# Mutating a nanobody against a HigA antidote protein

The target was a bacterial HigA family addiction module antidote protein.

Target sequence: MGTMIRKPTHPGAIIRQDYMEPLSLTVTALAAHLGISRKHLSQVLHERASVTSGLALRLAKAFDTTPDLWLNLQRKRDLWEAERDTPGLENVEPLPGLQDIGKELR

Starting nanobody (both chains numbered sequentially): EVQLVESGGGLVQPGRSLTLSCAASGFTSSSGPAGWYRQAPGKQRELVAAILGGTTNYADSVKGRFTISRDNAKNSIYLQMNSLRPEDTALYYCARAGSRSDEAKLVWGQGTQVTVSS

Co-folded model of the target and the binder:
């Protein structure tokens, strides 16, 4: 089975657990440093909002990471949720002839 | 590749002062959140002070005596420790965000010993 059994960690949890808790950072201080509203940051920290490309750039600069770190965490979480909540996905079939294309490209 | 090196520890009498320094190398930014921790023998590591931008935070046991500061030009973080007490005796570590890697973690130094004793 190729489906992940465990729910992937939301980037909001990483911000809380790996930066805010160890350094006792407040939501107010971090939001000000990132240049976003407290409400926006709180929604991300409670896993109610996604890390967008803009926020990923801000987080990367603040925490000296790549932006892709944050986007990859969000992407994995989004795909896990989508596999479980995408109406009609089971009806999508491969395009006709894709296996023939693969053989030609070998 | 990234490294934090603490210095400035030593043996001092109660009531005296010390300044700890933490020199960072290999980091791409000088502005990430950072802090000082300490660990006394047989105790858990505890946060002493943290800094993010213009905001500082201190453990209750050191408020008014310790000051964290940052010099971005030298890529360094400092802890000014005044009115030292025997209970301040510990191994002091600096930590900061950043690693130039795809991992979200704090990077830690190896520590500098502070001993406050008569």
């Amino acid at each position: 089975m190729g489906t992940m059994i465990r729910k992937p960690t939301h980037p909001g949890a990483i911000i809380r657990q790996d930066y805010m808790e160890p350094l006792s950072l407040t939501v107010t201080a971090l939001a000000a440093h990132l240049g976003i509203s407290r409400k926006h940051l709180s929604q991300v920290l409670h896993e109610r909002a996604s890390v967008t490309s803009g926020l990923a750039l801000r987080l990367a600069k603040a925490f000296d990471t790549t932006p892709d770190l944050w986007l990859n965490l969000q992407r994995k979480r989004d795909l896990w949720e989508a596999e479980r909540d995408t109406p009609g996905l089971e009806n999508v079939e491969p395009l006709p002839g894709l296996q023939d294309i693969g053989k030609e490209l070998r | 590749e990234v490294q934090l090196v603490e210095s400035g520890g030593g043996l001092v009498q109660p009531g005296r002062s010390l300044t700890l320094s933490c020199a960072a190398s290999g980091f791409t930014s000088s502005s990430g959140p950072a802090g000082w921790y300490r660990q006394a023998p047989g105790k858990q590591r505890e946060l002493v002070a943290a800094i993010l931008g213009g905001t500082t935070n201190y453990a209750d046991s050191v408020k008014g005596r310790f000051t964290i500061s940052r010099d971005n030009a030298k890529n360094s973080i400092y802890l000014q420790m005044n009115s030292l007490r025997p209970e301040d005796t510990a191994l002091y570590y600096c930590a900061r965000a950043g690693s130039r890697s795809d991992e979200a973690k704090l990077v830690w130094g190896q520590g500098t010993q502070v001993t406050v004793s008569s």

None of these binders was made or tested; all structures and binding effects are predictions.

## 1. K105A

K105A, in the binder's CDR3, made the modelled interaction stronger. Lysine and alanine both hydrogen-bonded to target Y19 through the backbone, so that bond did not need the long, charged side chain. The unchanged contact did not explain the gain. This mutant became the template, the design on which further mutations were made.

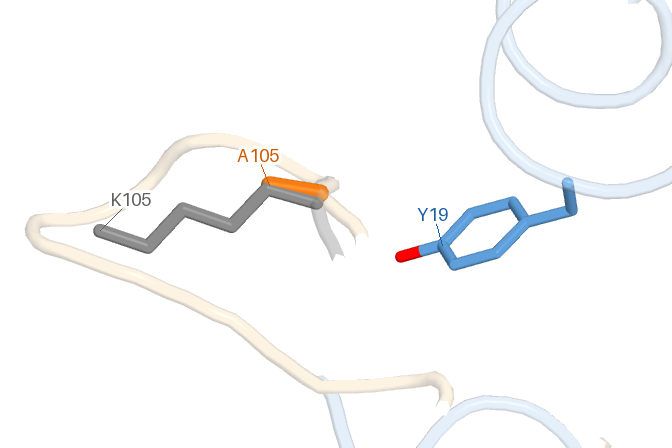
K105A beside target Y19, with the old side chain in gray, the new one in orange and the target in blue. The close-ups each come from a single predicted structure, whose polar contacts are dashed; the text goes by what most predictions agree on, which may be fewer bonds.

## 2. S31N/G32L/G35E/S99Y

With S31N/G32L/G35E/S99Y, the modelled interaction became far weaker. In the template, the three small CDR1 residues grazed target H33, A62 and L23, respectively, while binder S99 rested against target T65. The mutant could not be placed reliably. Added bulk, or a carboxylate beside the nonpolar target L23, may have been responsible.

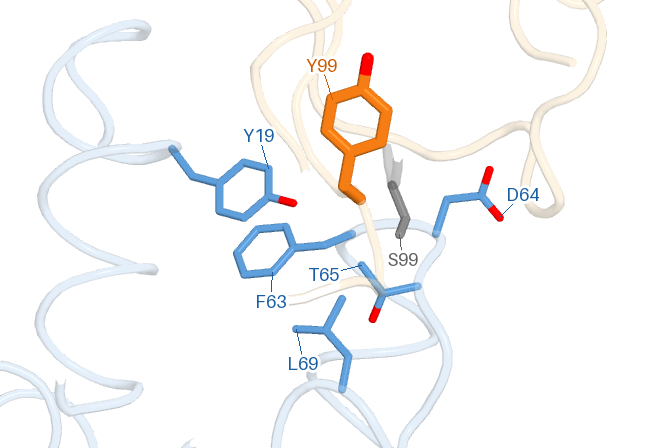
S99Y laid onto the template's pose, near target Y19, F63, D64, T65 and L69.

## 3. N57D/A97V/G98E

N57D/A97V/G98E greatly weakened the modelled interaction. Binder N57 had hydrogen-bonded to the backbone of target S24. In CDR3, A97 had packed against target Y19 and F63, and the backbone of binder G98 had bonded to both. Larger side chains might obstruct such a close approach, but there was no trustworthy pose to confirm this.

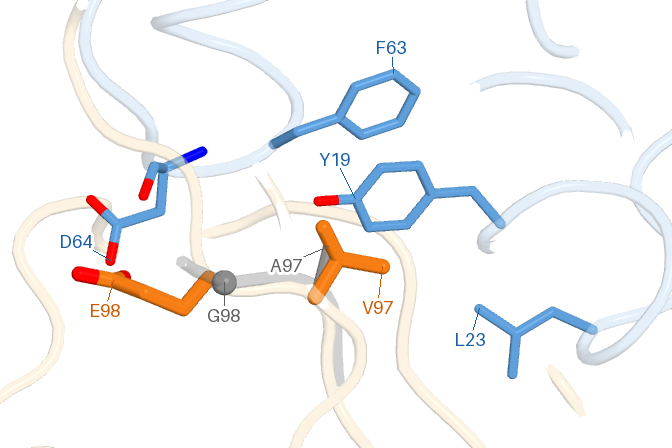
A97V/G98E laid onto the template's pose, with target Y19, L23, F63 and D64.

## 4. T28L/S29K/P33S

The CDR1 mutant T28L/S29K/P33S had a much weaker modelled interaction. Binder T28 had made backbone and side-chain hydrogen bonds to target D64, with binder S29 packed alongside. Binder P33 had sat against target L23, L25 and F63. No dependable pose emerged; losing the threonine hydroxyl and putting a polar serine on that hydrophobic patch were both plausible costs.

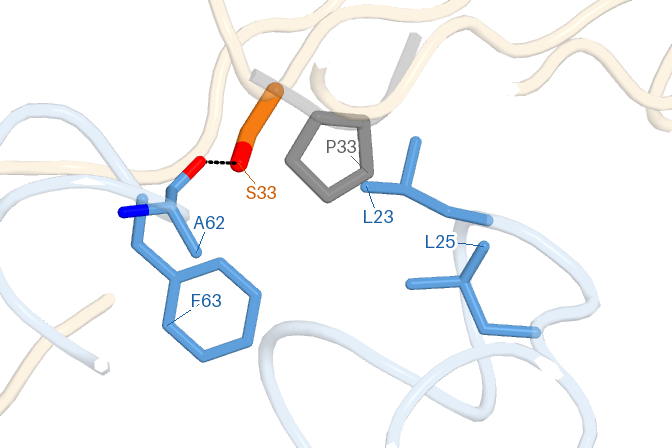
P33S with target L23, L25, A62 and F63.

## 5. S29R/A34V/N57D/L106A

The modelled interaction weakened sharply with S29R/A34V/N57D/L106A. Binder L106 had covered target Y19, P22 and L23, a surface alanine would struggle to span. The other mutations altered residues beside target D64, L23 and S24. The mutant's placement was uncertain, and no single mutation could be blamed.

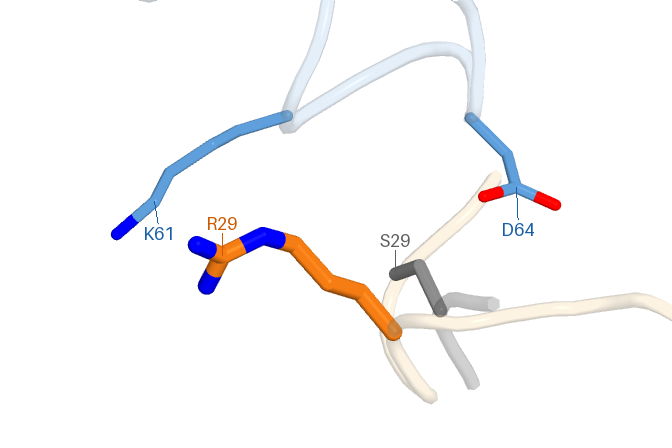
S29R laid onto the template's pose, near target K61 and D64.

## 6. S29R/G53H/A97Y/A104M

S29R/G53H/A97Y/A104M left the modelled interaction far weaker. The new side chains did find partners: binder R29 formed a salt bridge with target D64, and binder H53 packed there too. Binder Y97 hydrogen-bonded to target D18, and binder M104 reached target I14.

However, the pose shifted. Position 97 left target Y19 and F63, binder T28 lost its bonds to target D64, and binder P33 left target L25. The new contacts apparently did not make up for the old ones.

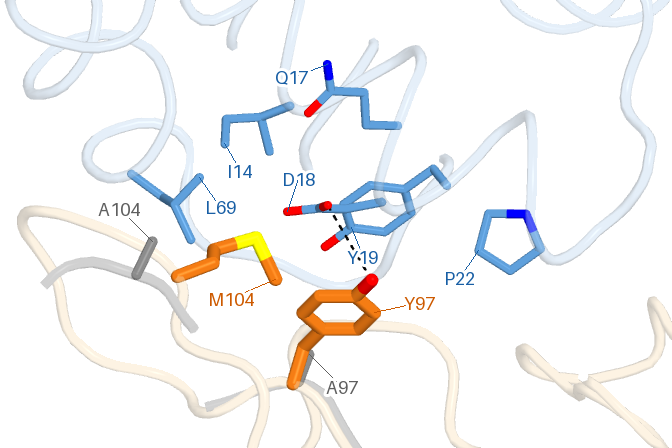
A97Y/A104M near target I14, D18, Y19 and L69, with the template laid onto the new pose.

## 7. A34T/G35P/L52F/S99T

A much weaker modelled interaction followed A34T/G35P/L52F/S99T. Binder L52 had nestled among target L25, A29, L30 and H33, whereas phenylalanine lay against target L23 and F63 in a shifted pose. Binder T28 again lost its bonds to target D64. The aromatic ring may have fitted the leucine's site poorly, though proline could also have strained the binder's backbone.

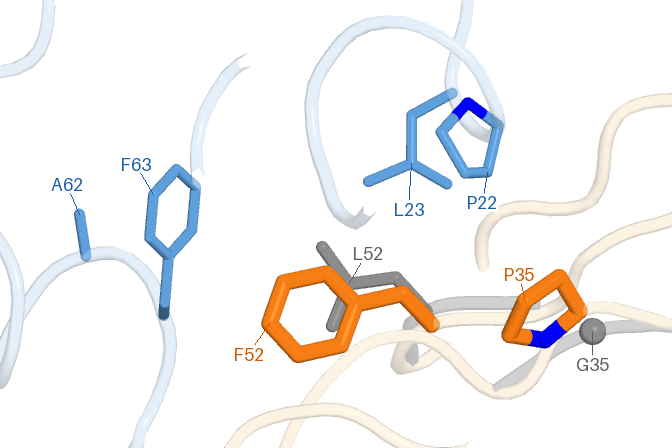
G35P/L52F near target P22, L23, A62 and F63, with the template laid onto the new pose.

## 8. E103K

E103K left the modelled interaction essentially unchanged. Both glutamate and lysine only brushed target L69, suggesting that charge mattered little at this CDR3 position. The K105A template was kept.

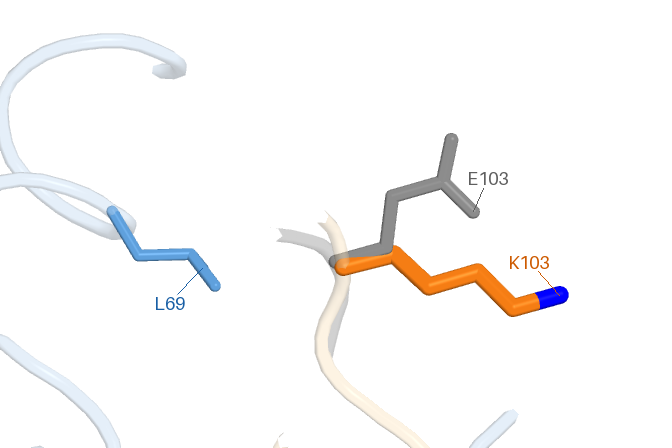
E103K beside target L69.

## 9. T28Y/G35M/L52R/N57L

T28Y/G35M/L52R/N57L made the modelled interaction far weaker. The mutations replaced side chains that had hydrogen-bonded to target D64 and S24, and added bulk beside target L23. They also put a charged arginine where leucine had met the largely nonpolar surface around target L25 and L30. Any of these could have hurt, and no reliable pose was found.

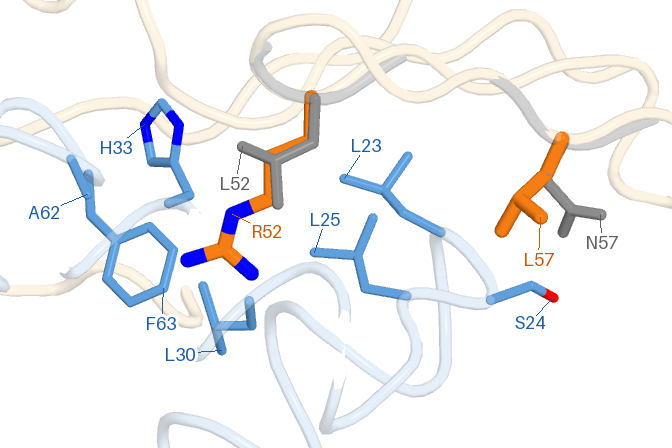
L52R/N57L laid onto the template's pose, near target S24, L25, L30 and H33.

## 10. A97H

The single mutation A97H weakened the modelled interaction. Alanine had fitted against the rings of target Y19 and F63, but histidine packed and hydrogen-bonded with target D18 in a different pose. Together with the earlier valine and tyrosine mutants, this suggested that the original site had room only for a small side chain.

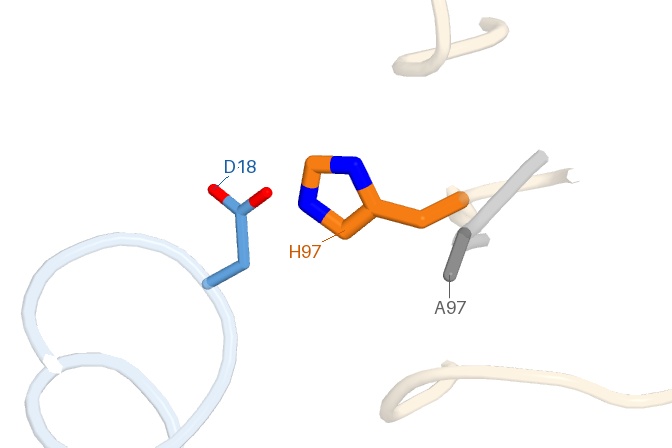
A97H and target D18, with the template laid onto the new pose.

## 11. G35A

The modelled interaction got weaker with G35A. Alanine, like glycine, only skimmed target L23, but binder L47 and A50 lost their packing against that leucine, and binder A104 left target W70. Even a methyl group seemed to disturb the surrounding fit, consistent with the mutants carrying glutamate, proline or methionine here.

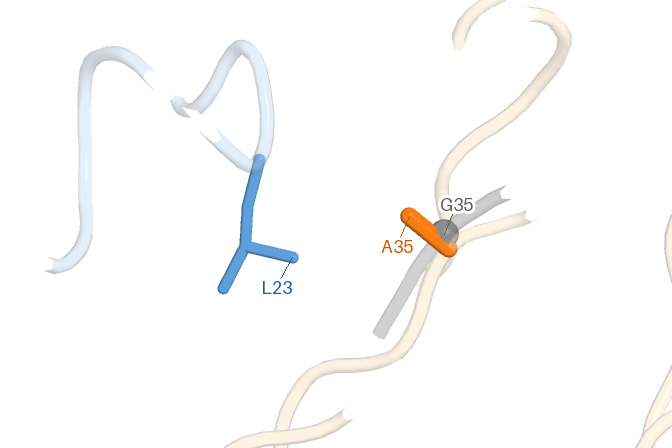
G35A beside target L23.

## 12. S29E/L52M/T55L/S99N

For S29E/L52M/T55L/S99N, the modelled interaction was much weaker. Binder L52 and T55 had shared the surface around target A29, while binder S29 and S99 had touched target D64 and T65, respectively. Glutamate may have been repelled by the aspartate, but without a credible pose the cause stayed unresolved.

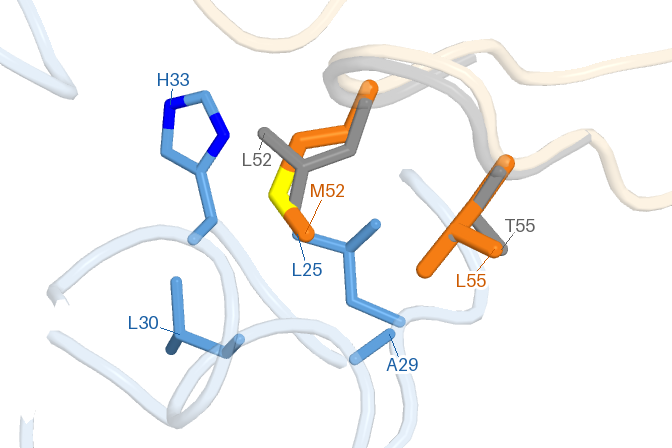
L52M/T55L with target L25, A29, L30 and H33.

## 13. F27W/S99T/E103K

F27W/S99T/E103K produced a weaker modelled interaction. Binder W27 kept the packing against target D64 and added a hydrogen bond, while binder T99 loosened its contact with target T65. Backbone hydrogen bonds disappeared between binder T28 and target D64, and between binder G98 and target F63. Those losses may have outweighed the new bond.

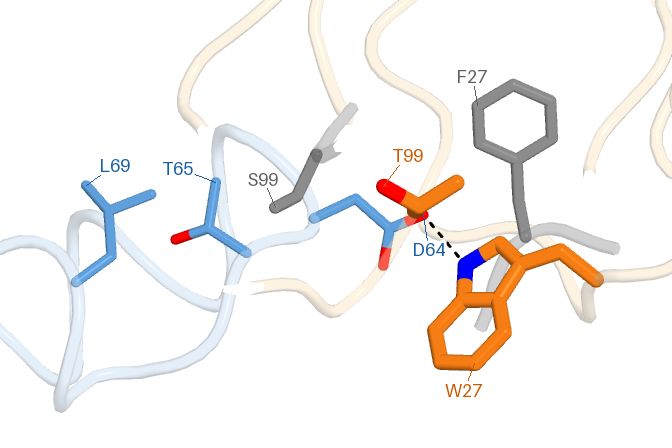
F27W/S99T with target D64, T65 and L69.

## 14. G32T/T55S/D102G

With G32T/T55S/D102G, the modelled interaction became far stronger. Binder G32 had hardly reached target A62, whereas threonine packed against target D64. Binder S55 eased away from target A29, and position 102 stayed in marginal contact with target L69. Binder Y37 and A104 lost packing against target P22 and W70, respectively, and binder A105 lost its bond to target Y19.

Threonine may have filled spare room, and glycine may have relaxed CDR3, but neither was tried alone. All three mutations joined K105A in the template.

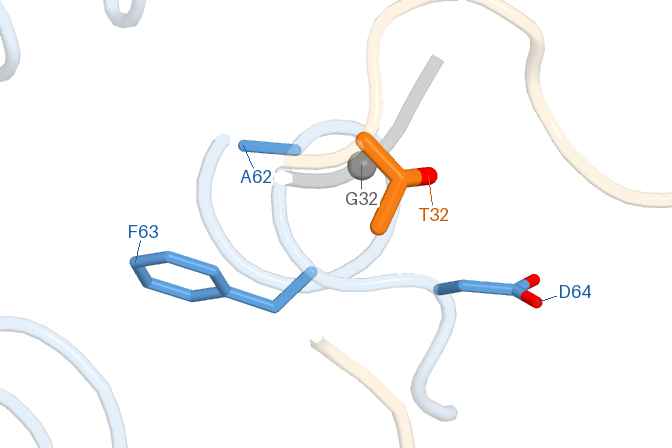
G32T with target A62, F63 and D64.

## 15. S30T/G54S/N57Y/E103K

S30T/G54S/N57Y/E103K strengthened the modelled interaction. At binder position 57, a hydrogen bond to the backbone of target S24 gave way to tyrosine packing against that residue, and binder Y37 regained its packing with target P22. Binder positions 30 and 54 still had no consistent target contact, and 103 remained peripheral. The broad tyrosine ring was a plausible contributor, though its effect was not isolated. All four mutations were carried forward.

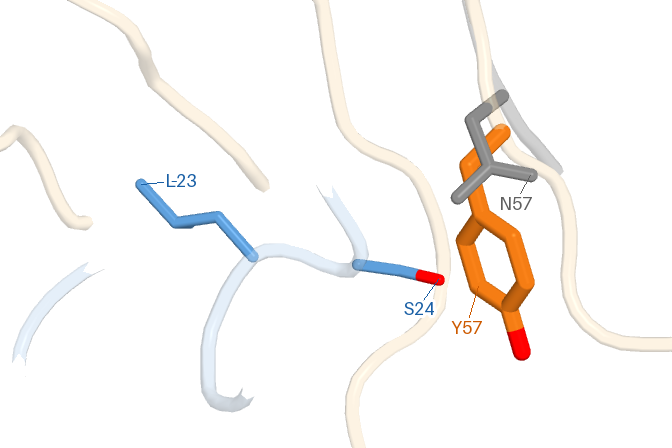
N57Y with target L23 and S24.

## 16. S31Q/A34F/A104K

Against the updated template, S31Q/A34F/A104K gave a weaker modelled interaction. Binder Q31 gained packing and a backbone hydrogen bond with target H33, and binder R96 and R100 engaged target D64. However, lysine at binder position 104 lost alanine's packing against target Y19, and binder A97 left that ring too. Target D64 also lost the backbone bond from binder T28 and the packing from binder T32. The exchange appeared unfavorable overall, and the template stayed.

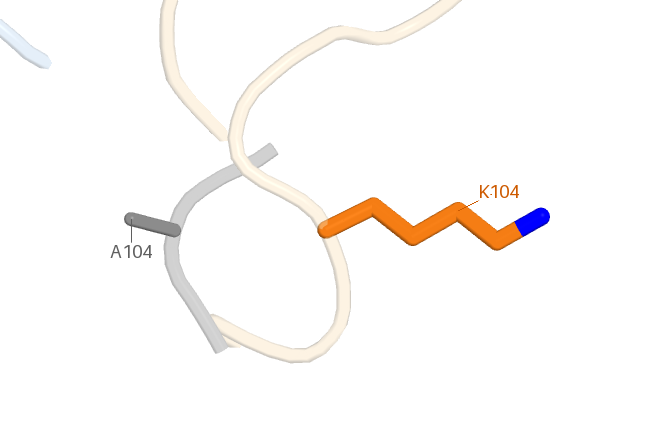
A104K with the template laid onto the new pose and no target residue near enough to draw.

## The best design

Mutant 15 was the best overall, with a far stronger modelled interaction than the starting nanobody. It carried S30T/G32T/G54S/T55S/N57Y/D102G/E103K/K105A.

Final sequence: EVQLVESGGGLVQPGRSLTLSCAASGFTSTSTPAGWYRQAPGKQRELVAAILGSSTYYADSVKGRFTISRDNAKNSIYLQMNSLRPEDTALYYCARAGSRSGKAALVWGQGTQVTVSS

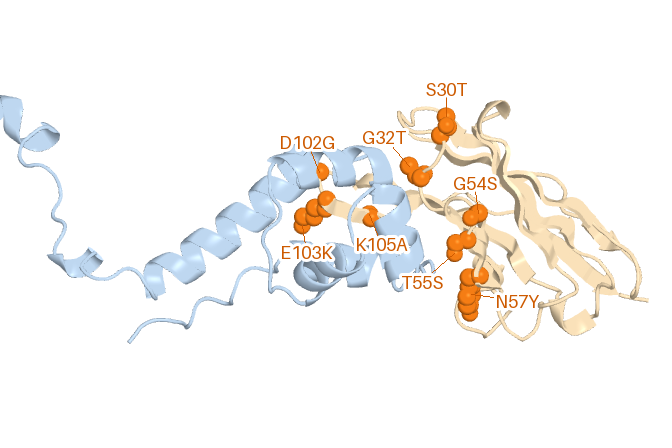
The final complex, with the target in pale blue, the binder in pale orange and the mutated side chains as orange spheres.

## What this target wants from a binder

The predictions favored close-fitting, nonpolar side chains over the target's hydrophobic surface. Binder P33 met target L25 and F63, binder L52 met target L25, A29, L30 and H33, and binder L47, A50 and L106 surrounded target L23. Nearby, binder tyrosines Y37 and Y57 lay against target P22 and S24.

Around target D64, they favored hydrogen bonding from binder T28, with packing from binder F27 and T32. Near target Y19, they favored small binder residues: A97 and A104 for packing, and G98 for backbone bonds to target Y19 and F63. Binder position 105 did better with alanine than lysine, while 103 accepted either charge.

The clearest things to avoid were enlarging binder G35 or A97. Replacing binder T28, P33, L52, A104 or L106 also looked risky, though that evidence came only from combined mutations. New hydrogen bonds or salt bridges did not improve predicted binding when they came with a shifted pose or the loss of binder T28's backbone bond to target D64.